# Substitutions in a minibinder for endoribonuclease YbeY

The target was endoribonuclease YbeY from Chloroflexota: MDIDNRTDLIDFIIDENRLHSISENILTHYFDTIPELSLSFITPREIQELNKTYRGYDEVTDVLTFPSDGEVDPETGKEYLGDILICVSRASEQAASSNHPLQNEIELLLIHGLLHLLGYDHSDESQKEEMWALQNEYLDLFNINLGRKPGEDLGY

The starting minibinder was: MKTKITAALELINKLKEGENVKSYRIEKESGSYLVVEVEFKDGEVIRAPVFNKELKDYVLELIEEALQ

This is the structural model for those sequences.
């Protein structure tokens, strides 16, 4: 997983090794060879414009995902899974309002984004229950403590 | 390190300034995959690999608009 930080949040500190560990642990359940993916921390303006253009909502969201169609990256020879985009400013507000660390919020959003890249969805009640049950299992597995109920509505 | 989506976002942001493309070259294209290199009138060159169909279509649309 490649990580890039474009956020406008000055004091943003994250444990990237833990994010890599979470992604690798999840992806080994689905792939014999772990695919490539990108995690990018972006500004509120950037994510709002993408959310408007591709999801039809003119608002800042906490996470967006752009799945790949199973294309192989010619530079790595690996399948490319897609992109996860996190608005750190929005995640920071949500972490503060829920009284847990920003790190825990970012880990939640990473898990949520990974499940979307794996083809899980929450467009109807049955899919929503399946996706959120699996998300809760990973939160427990990684000891990610939240100050709010897991499975509250998240961006794509 | 710069991600693939970051390179695509940088390209999109510059293309949206408008009327600023000198030339472009499609290095590779299939299905949902695009590698494009754009030379701007200010001399900047941005190469972006894109692995998503919606982003690919958006980038191509913006290039056509920015050639005006």
């Amino acid at each position: 997983m490649d990580i890039d930080n474009r956020t406008d949040l000055i004091d943003f500190i994250i444990d990237e090794n833990r994010l890599h560990s979470i992604s690798e642990n999840i992806l080994t359940h689905y792939f014999d060879t772990i695919p490539e993916l990108s995690l990018s921390f972006i500004t509120p303006r950037e994510i709002q414009e993408l959310n408007k253009t591709y999801r039809g909502y003119d608002e800042v969201t906490d996470v967006l995902t752009f799945p790949s169609d199973g294309e192989v990256d010619p530079e790595t020879g690996k399948e490319y899974l897609g992109d996860i985009l996190i608005c750190v400013s929005r995640a920071s507000e949500q972490a503060a309002s829920s009284n847990h660390p920003l790190q825990n919020e970012i880990e939640l959003l990473l898990i949520h984004g990974l499940l979307h890249l794996l083809g899980y969805d929450h467009s109807d009640e049955s899919q929503k229950e399946e996706m959120w049950a699996l998300q809760n299992e990973y939160l427990d597995l990684f000891n990610i403590n939240l100050g709010r109920k897991p499975g509250e509505d998240l961006g794509y | 390190m710069k991600t693939k989506i970051t390179a695509a976002l940088e390209l999109i942001n510059k293309l949206k300034e408008g009327e600023n493309v000198k030339s472009y070259r499609i290095e590779k294209e299939s299905g949902s995959y695009l590698v494009v290199e754009v030379e701007f009138k200010d001399g900047e060159v941005i190469r972006a690999p894109v692995f998503n169909k919606e982003l690919k279509d958006y980038v191509l649309e913006l290039i056509e608009e920015a050639l005006q």

All structures here were modeled, and every effect on binding is an estimate that has not been tested experimentally.

## L9P+E10D

The first mutant, L9P+E10D, was predicted to bind far worse. In the binder's first helix, L9 had rested against target L50, and E10 had formed a salt bridge with target R6. The mutant could not be docked reliably. Proline disrupts helices and was the likelier culprit, though the substitutions came together.

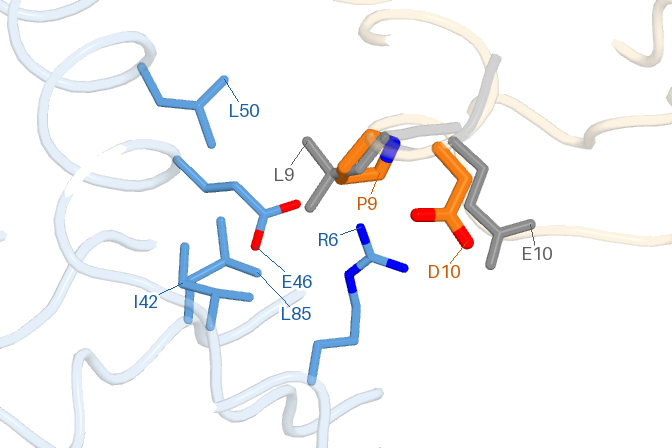
L9P+E10D is overlaid on the earlier pose near target R6 and L50, with old side chains gray, new ones orange and target residues blue. These views use one predicted model apiece and draw its polar contacts as dashes; the text follows the consensus of the predictions, so the two can differ.

## L9V

The predicted effect of L9V alone was negative. Again no trustworthy pose emerged. Valine is hydrophobic, but shorter than leucine and less suited to helices, so it may have failed to reach target L50.

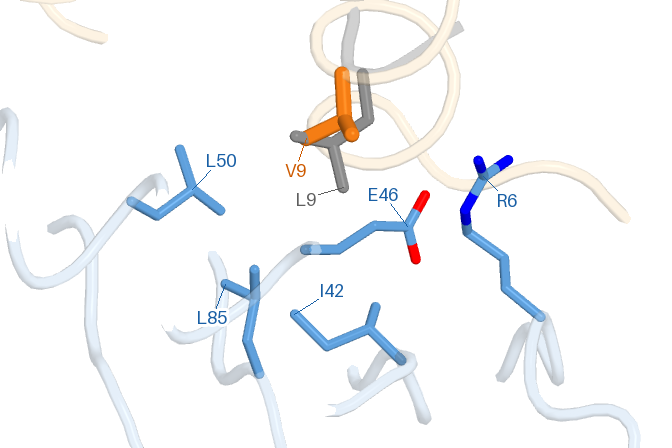
L9V is shown with target R6, I42, E46, L50 and L85.

## E54F

With E54F, in the second helix, the binder was predicted to bind far better. Glutamate had touched target Y54 and paired with target R55, whereas phenylalanine lay against target T53, Y54 and F66. Covering this aromatic patch apparently outweighed losing that salt bridge, along with binder E10's bridge and the contacts of binder L55 and Y58 with target Y54. This mutant became the parent sequence.

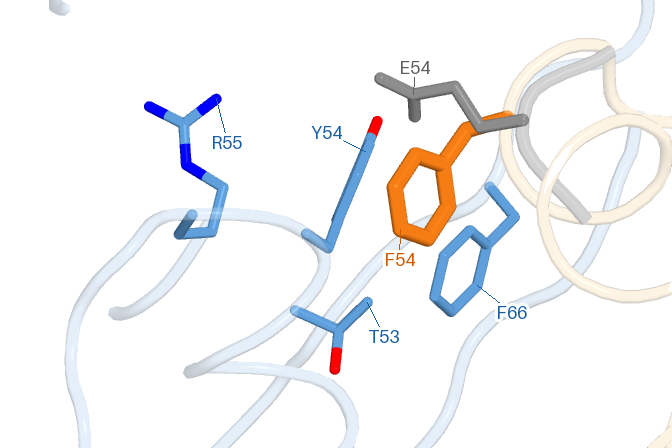
E54F is shown with target T53, Y54, R55 and F66.

## T6S+E10D

T6S+E10D, in the first helix, was predicted to be helpful. Serine kept threonine's hydrogen bond to target D4 and added side-chain and backbone bonds to target R6. Aspartate restored the salt bridge to that arginine, which E10 had only grazed. Shorter polar residues seemed to fit here, though neither could take sole credit. Both were carried forward.

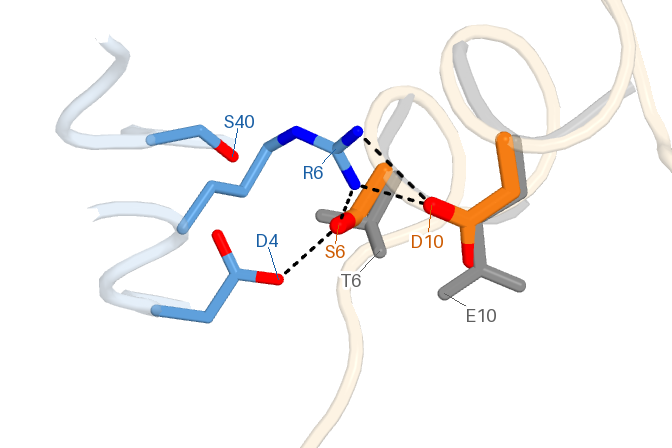
T6S+E10D is shown with target D4, R6 and S40.

## L9Q+L55N

L9Q+L55N had a strongly negative predicted effect. Binder L9 had contacted target R6, L50 and L85, while L55, in the second helix, had leaned on target F66. Polar amides probably suited these largely hydrophobic surroundings poorly, but the mutant's placement was too uncertain to show how.

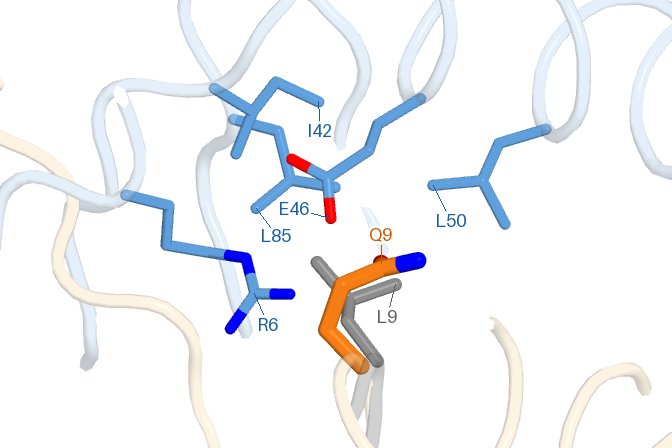
L9Q is overlaid on the earlier pose near target R6, L50 and L85.

## S30E

S30E, in the first strand, was predicted to be harmless. Both residues merely brushed target E71, probably too lightly for the new charge to matter. The parent sequence stayed.

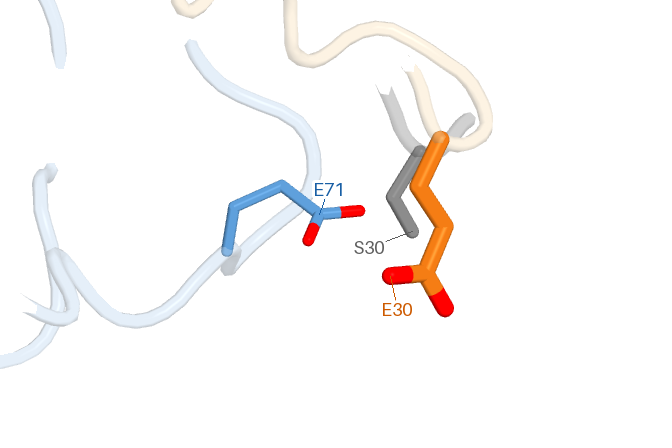
S30E is shown beside target E71.

## F54W

For F54W, the predicted effect was neutral. Tryptophan covered the same target T53, Y54 and F66, while binder Y58 lost touch with target T53. The larger ring apparently offered nothing extra, and phenylalanine remained.

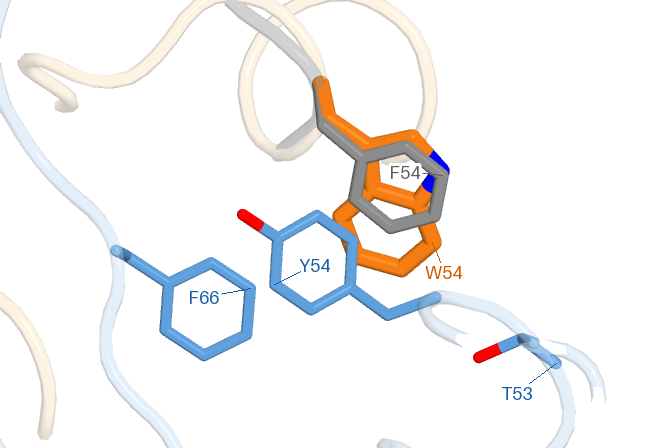
F54W is shown with target T53, Y54 and F66.

## S6T+F54L

The S6T+F54L mutant was predicted to bind worse. Threonine lost serine's side-chain hydrogen bond to target R6, and binder T3 lost its bonds to target D4. Leucine reached target Y54 but no longer T53 or F66. Either substitution could have contributed.

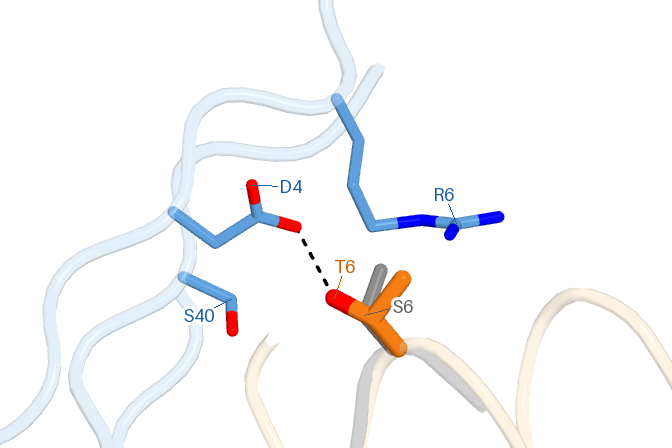
S6T is shown with target D4, R6 and S40.

## M1S+T3S+S30E+P49Q

Together, M1S+T3S+S30E+P49Q had a positive predicted effect. In the third strand, Q49 gained a hydrogen bond to target E75 where proline had made no lasting contact. In the N-terminal loop, S3 still bonded to target D4 but gave up threonine's packing and its bond to target S40. Neither S1 nor E30 held on to the target, and binder S6 and F51 lost bonds to target D4 and S68, respectively.

Q49 offered a plausible explanation, but it was not isolated, and S30E alone had been neutral. All four substitutions entered the parent sequence.

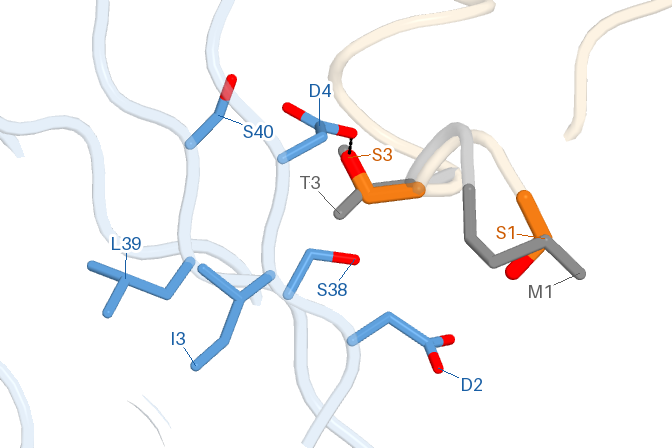
T3S and M1S are shown near target D2, I3, D4, S38 and S40.

## I5M+L67V

I5M+L67V left predicted binding about the same. In the first helix, methionine kept isoleucine's contacts with target D83 and L85 and traded target S38 for F66, apparently an even exchange. Binder position 67, in the second helix, stayed off the interface. Neither substitution was kept.

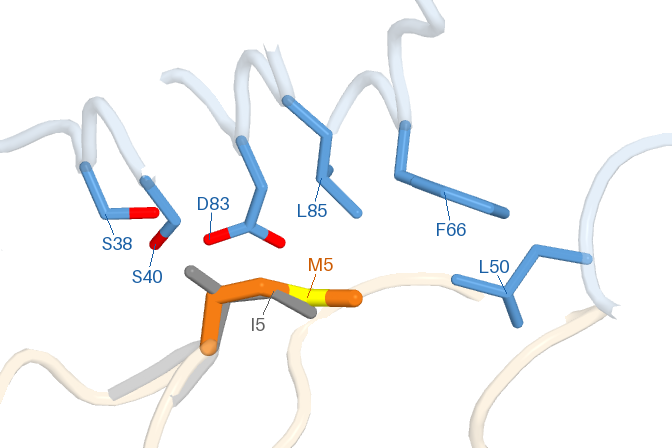
I5M is shown with target S38, F66, D83 and L85.

## S32D+N52S

The loop substitutions S32D+N52S were predicted to be harmless, and were not adopted. Aspartate gave up a hydrogen bond to target D69 and put negative charge near target D69 and E71. S52 still touched target F66 but lost asparagine's bond to the backbone of target P67. New contacts, from binder I5 to target F66 and binder F51 to target S68, may have compensated.

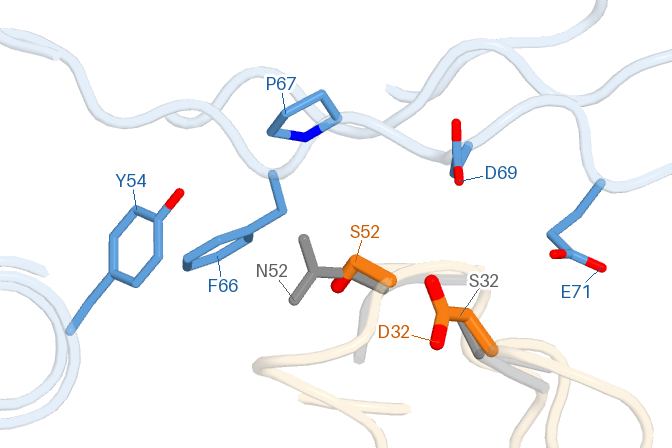
S32D+N52S is shown with target F66, P67, D69 and E71.

## I5V

I5V made little predicted difference. Valine met target S38, D83 and L85 just as isoleucine had, suggesting that this site tolerated a smaller hydrophobic residue. Binder Q49 switched its hydrogen bond from target E75 to D73. The parent sequence was unchanged.

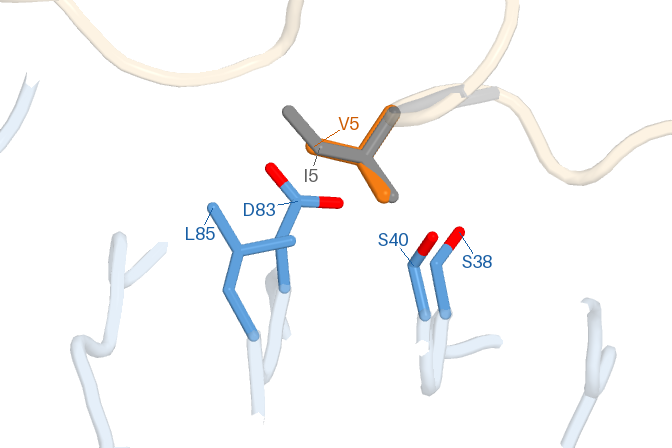
I5V is shown with target S38, S40, D83 and L85.

## D10G+R47K+Q49A+F54I

The combination D10G+R47K+Q49A+F54I was predicted to be harmful. Glycine removed the salt bridge to target R6. In the third strand, K47 and A49 both let go of target E75, although binder K4 picked it up. I54 retained target T53 and Y54 but, like leucine earlier, missed F66. These losses could not be weighed separately.

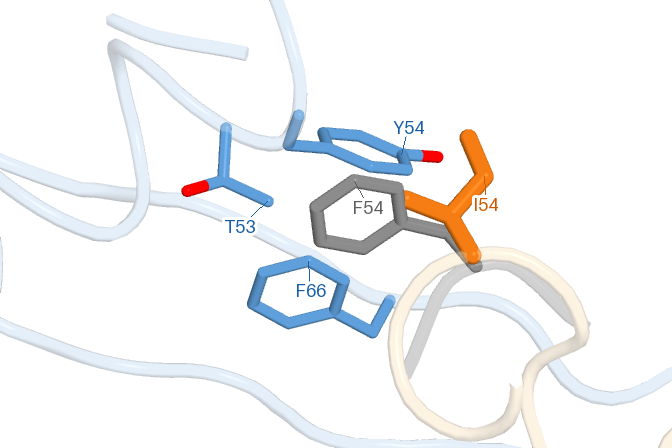
F54I is shown with target T53, Y54 and F66.

## S6V+F51R

With S6V+F51R, the binder was predicted to bind much worse. Valine could not make serine's side-chain bond to target R6. Binder F51, in a loop, had nestled against target E71, D73 and Y80; arginine instead formed a salt bridge with target D69 and a backbone bond to S68. Binder L9 also left target L50. Matching the target's charge apparently did not repay these losses.

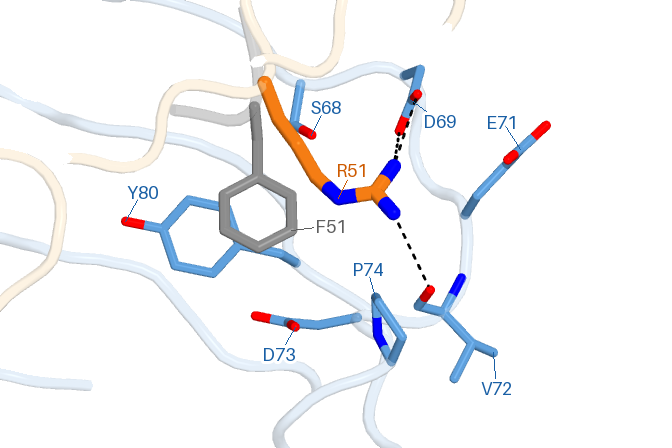
F51R is shown with target S68, D69, E71, D73 and Y80.

## I5M

On its own, I5M was predicted to be neutral. Methionine again exchanged target S38 for F66, while binder L9 lost contact with target L50. Position 5 seemed flexible about hydrophobic shape, and isoleucine stayed.

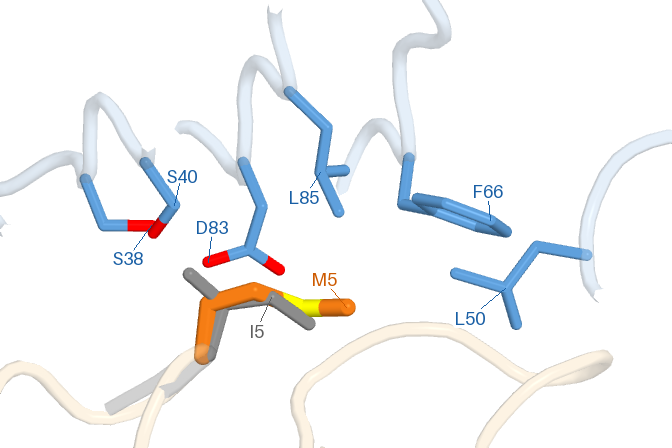
I5M is shown with target S38, F66, D83 and L85.

## S6W+S32Y+F51E+F54N

S6W+S32Y+F51E+F54N was predicted to be very harmful. The binder shifted, with bulky W6 lying across target D4, N5, R6 and S40 without serine's hydrogen bonds. Y32 lost target D69, and N54 kept only target T53. E51 bonded to target S68 but abandoned phenylalanine's packing and brought like charge near target D69 and E71. Losing both aromatic anchors probably mattered, though no substitution was isolated.

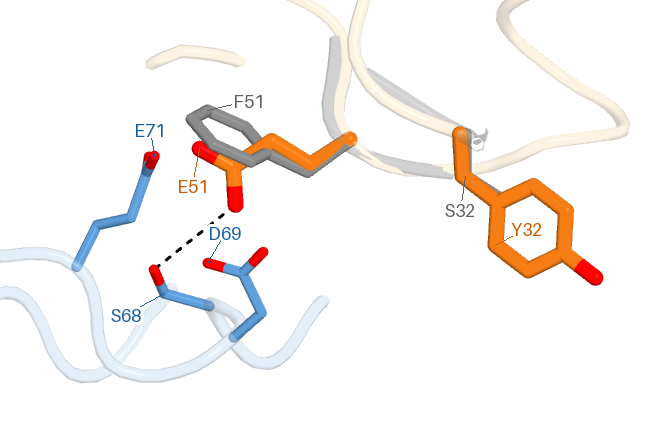
F51E and S32Y are shown near target S68, D69 and E71, with the old binder overlaid on the new pose.

## The resulting binder and its interface

The best design carried M1S+T3S+T6S+E10D+S30E+P49Q+E54F and was predicted to bind far better than the start, with a confidently modeled interface.

Its sequence was: SKSKISAALDLINKLKEGENVKSYRIEKEEGSYLVVEVEFKDGEVIRAQVFNKFLKDYVLELIEEALQ

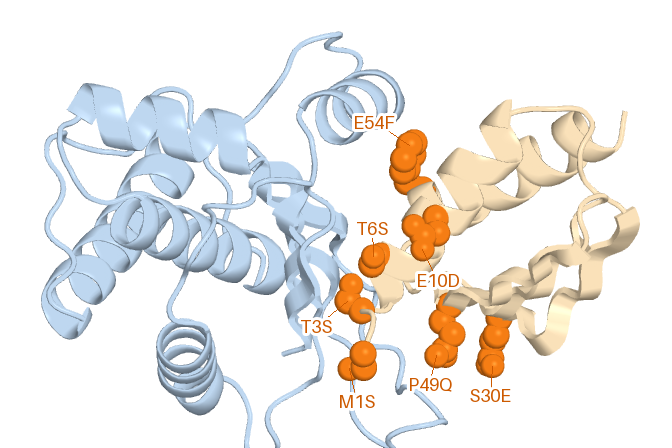
The final complex is shown with the target pale blue, the binder pale orange and the side chains that differ from the start as orange spheres.

The predictions favored an aromatic residue at binder position 54, spanning target T53, Y54 and F66; phenylalanine gave the clearest gain, and tryptophan did about as well. They also favored keeping leucine at binder position 9, beside target L50, and, on evidence from combined substitutions, F51 against target Y80 and L55 against target F66. Binder position 5 accepted isoleucine, valine or methionine.

Around this core, the models preferred short polar residues, with binder S3 facing target D4 and binder S6 and D10 facing target R6. Binder R47 and Q49 engaged target E75, while the unvaried K4, N13 and K16 met target D73, E46 and E49, respectively.

The predictions argued against replacing binder L9 and, less directly, against non-aromatic residues at binder position 54, charge at 51, and anything larger than serine at 6.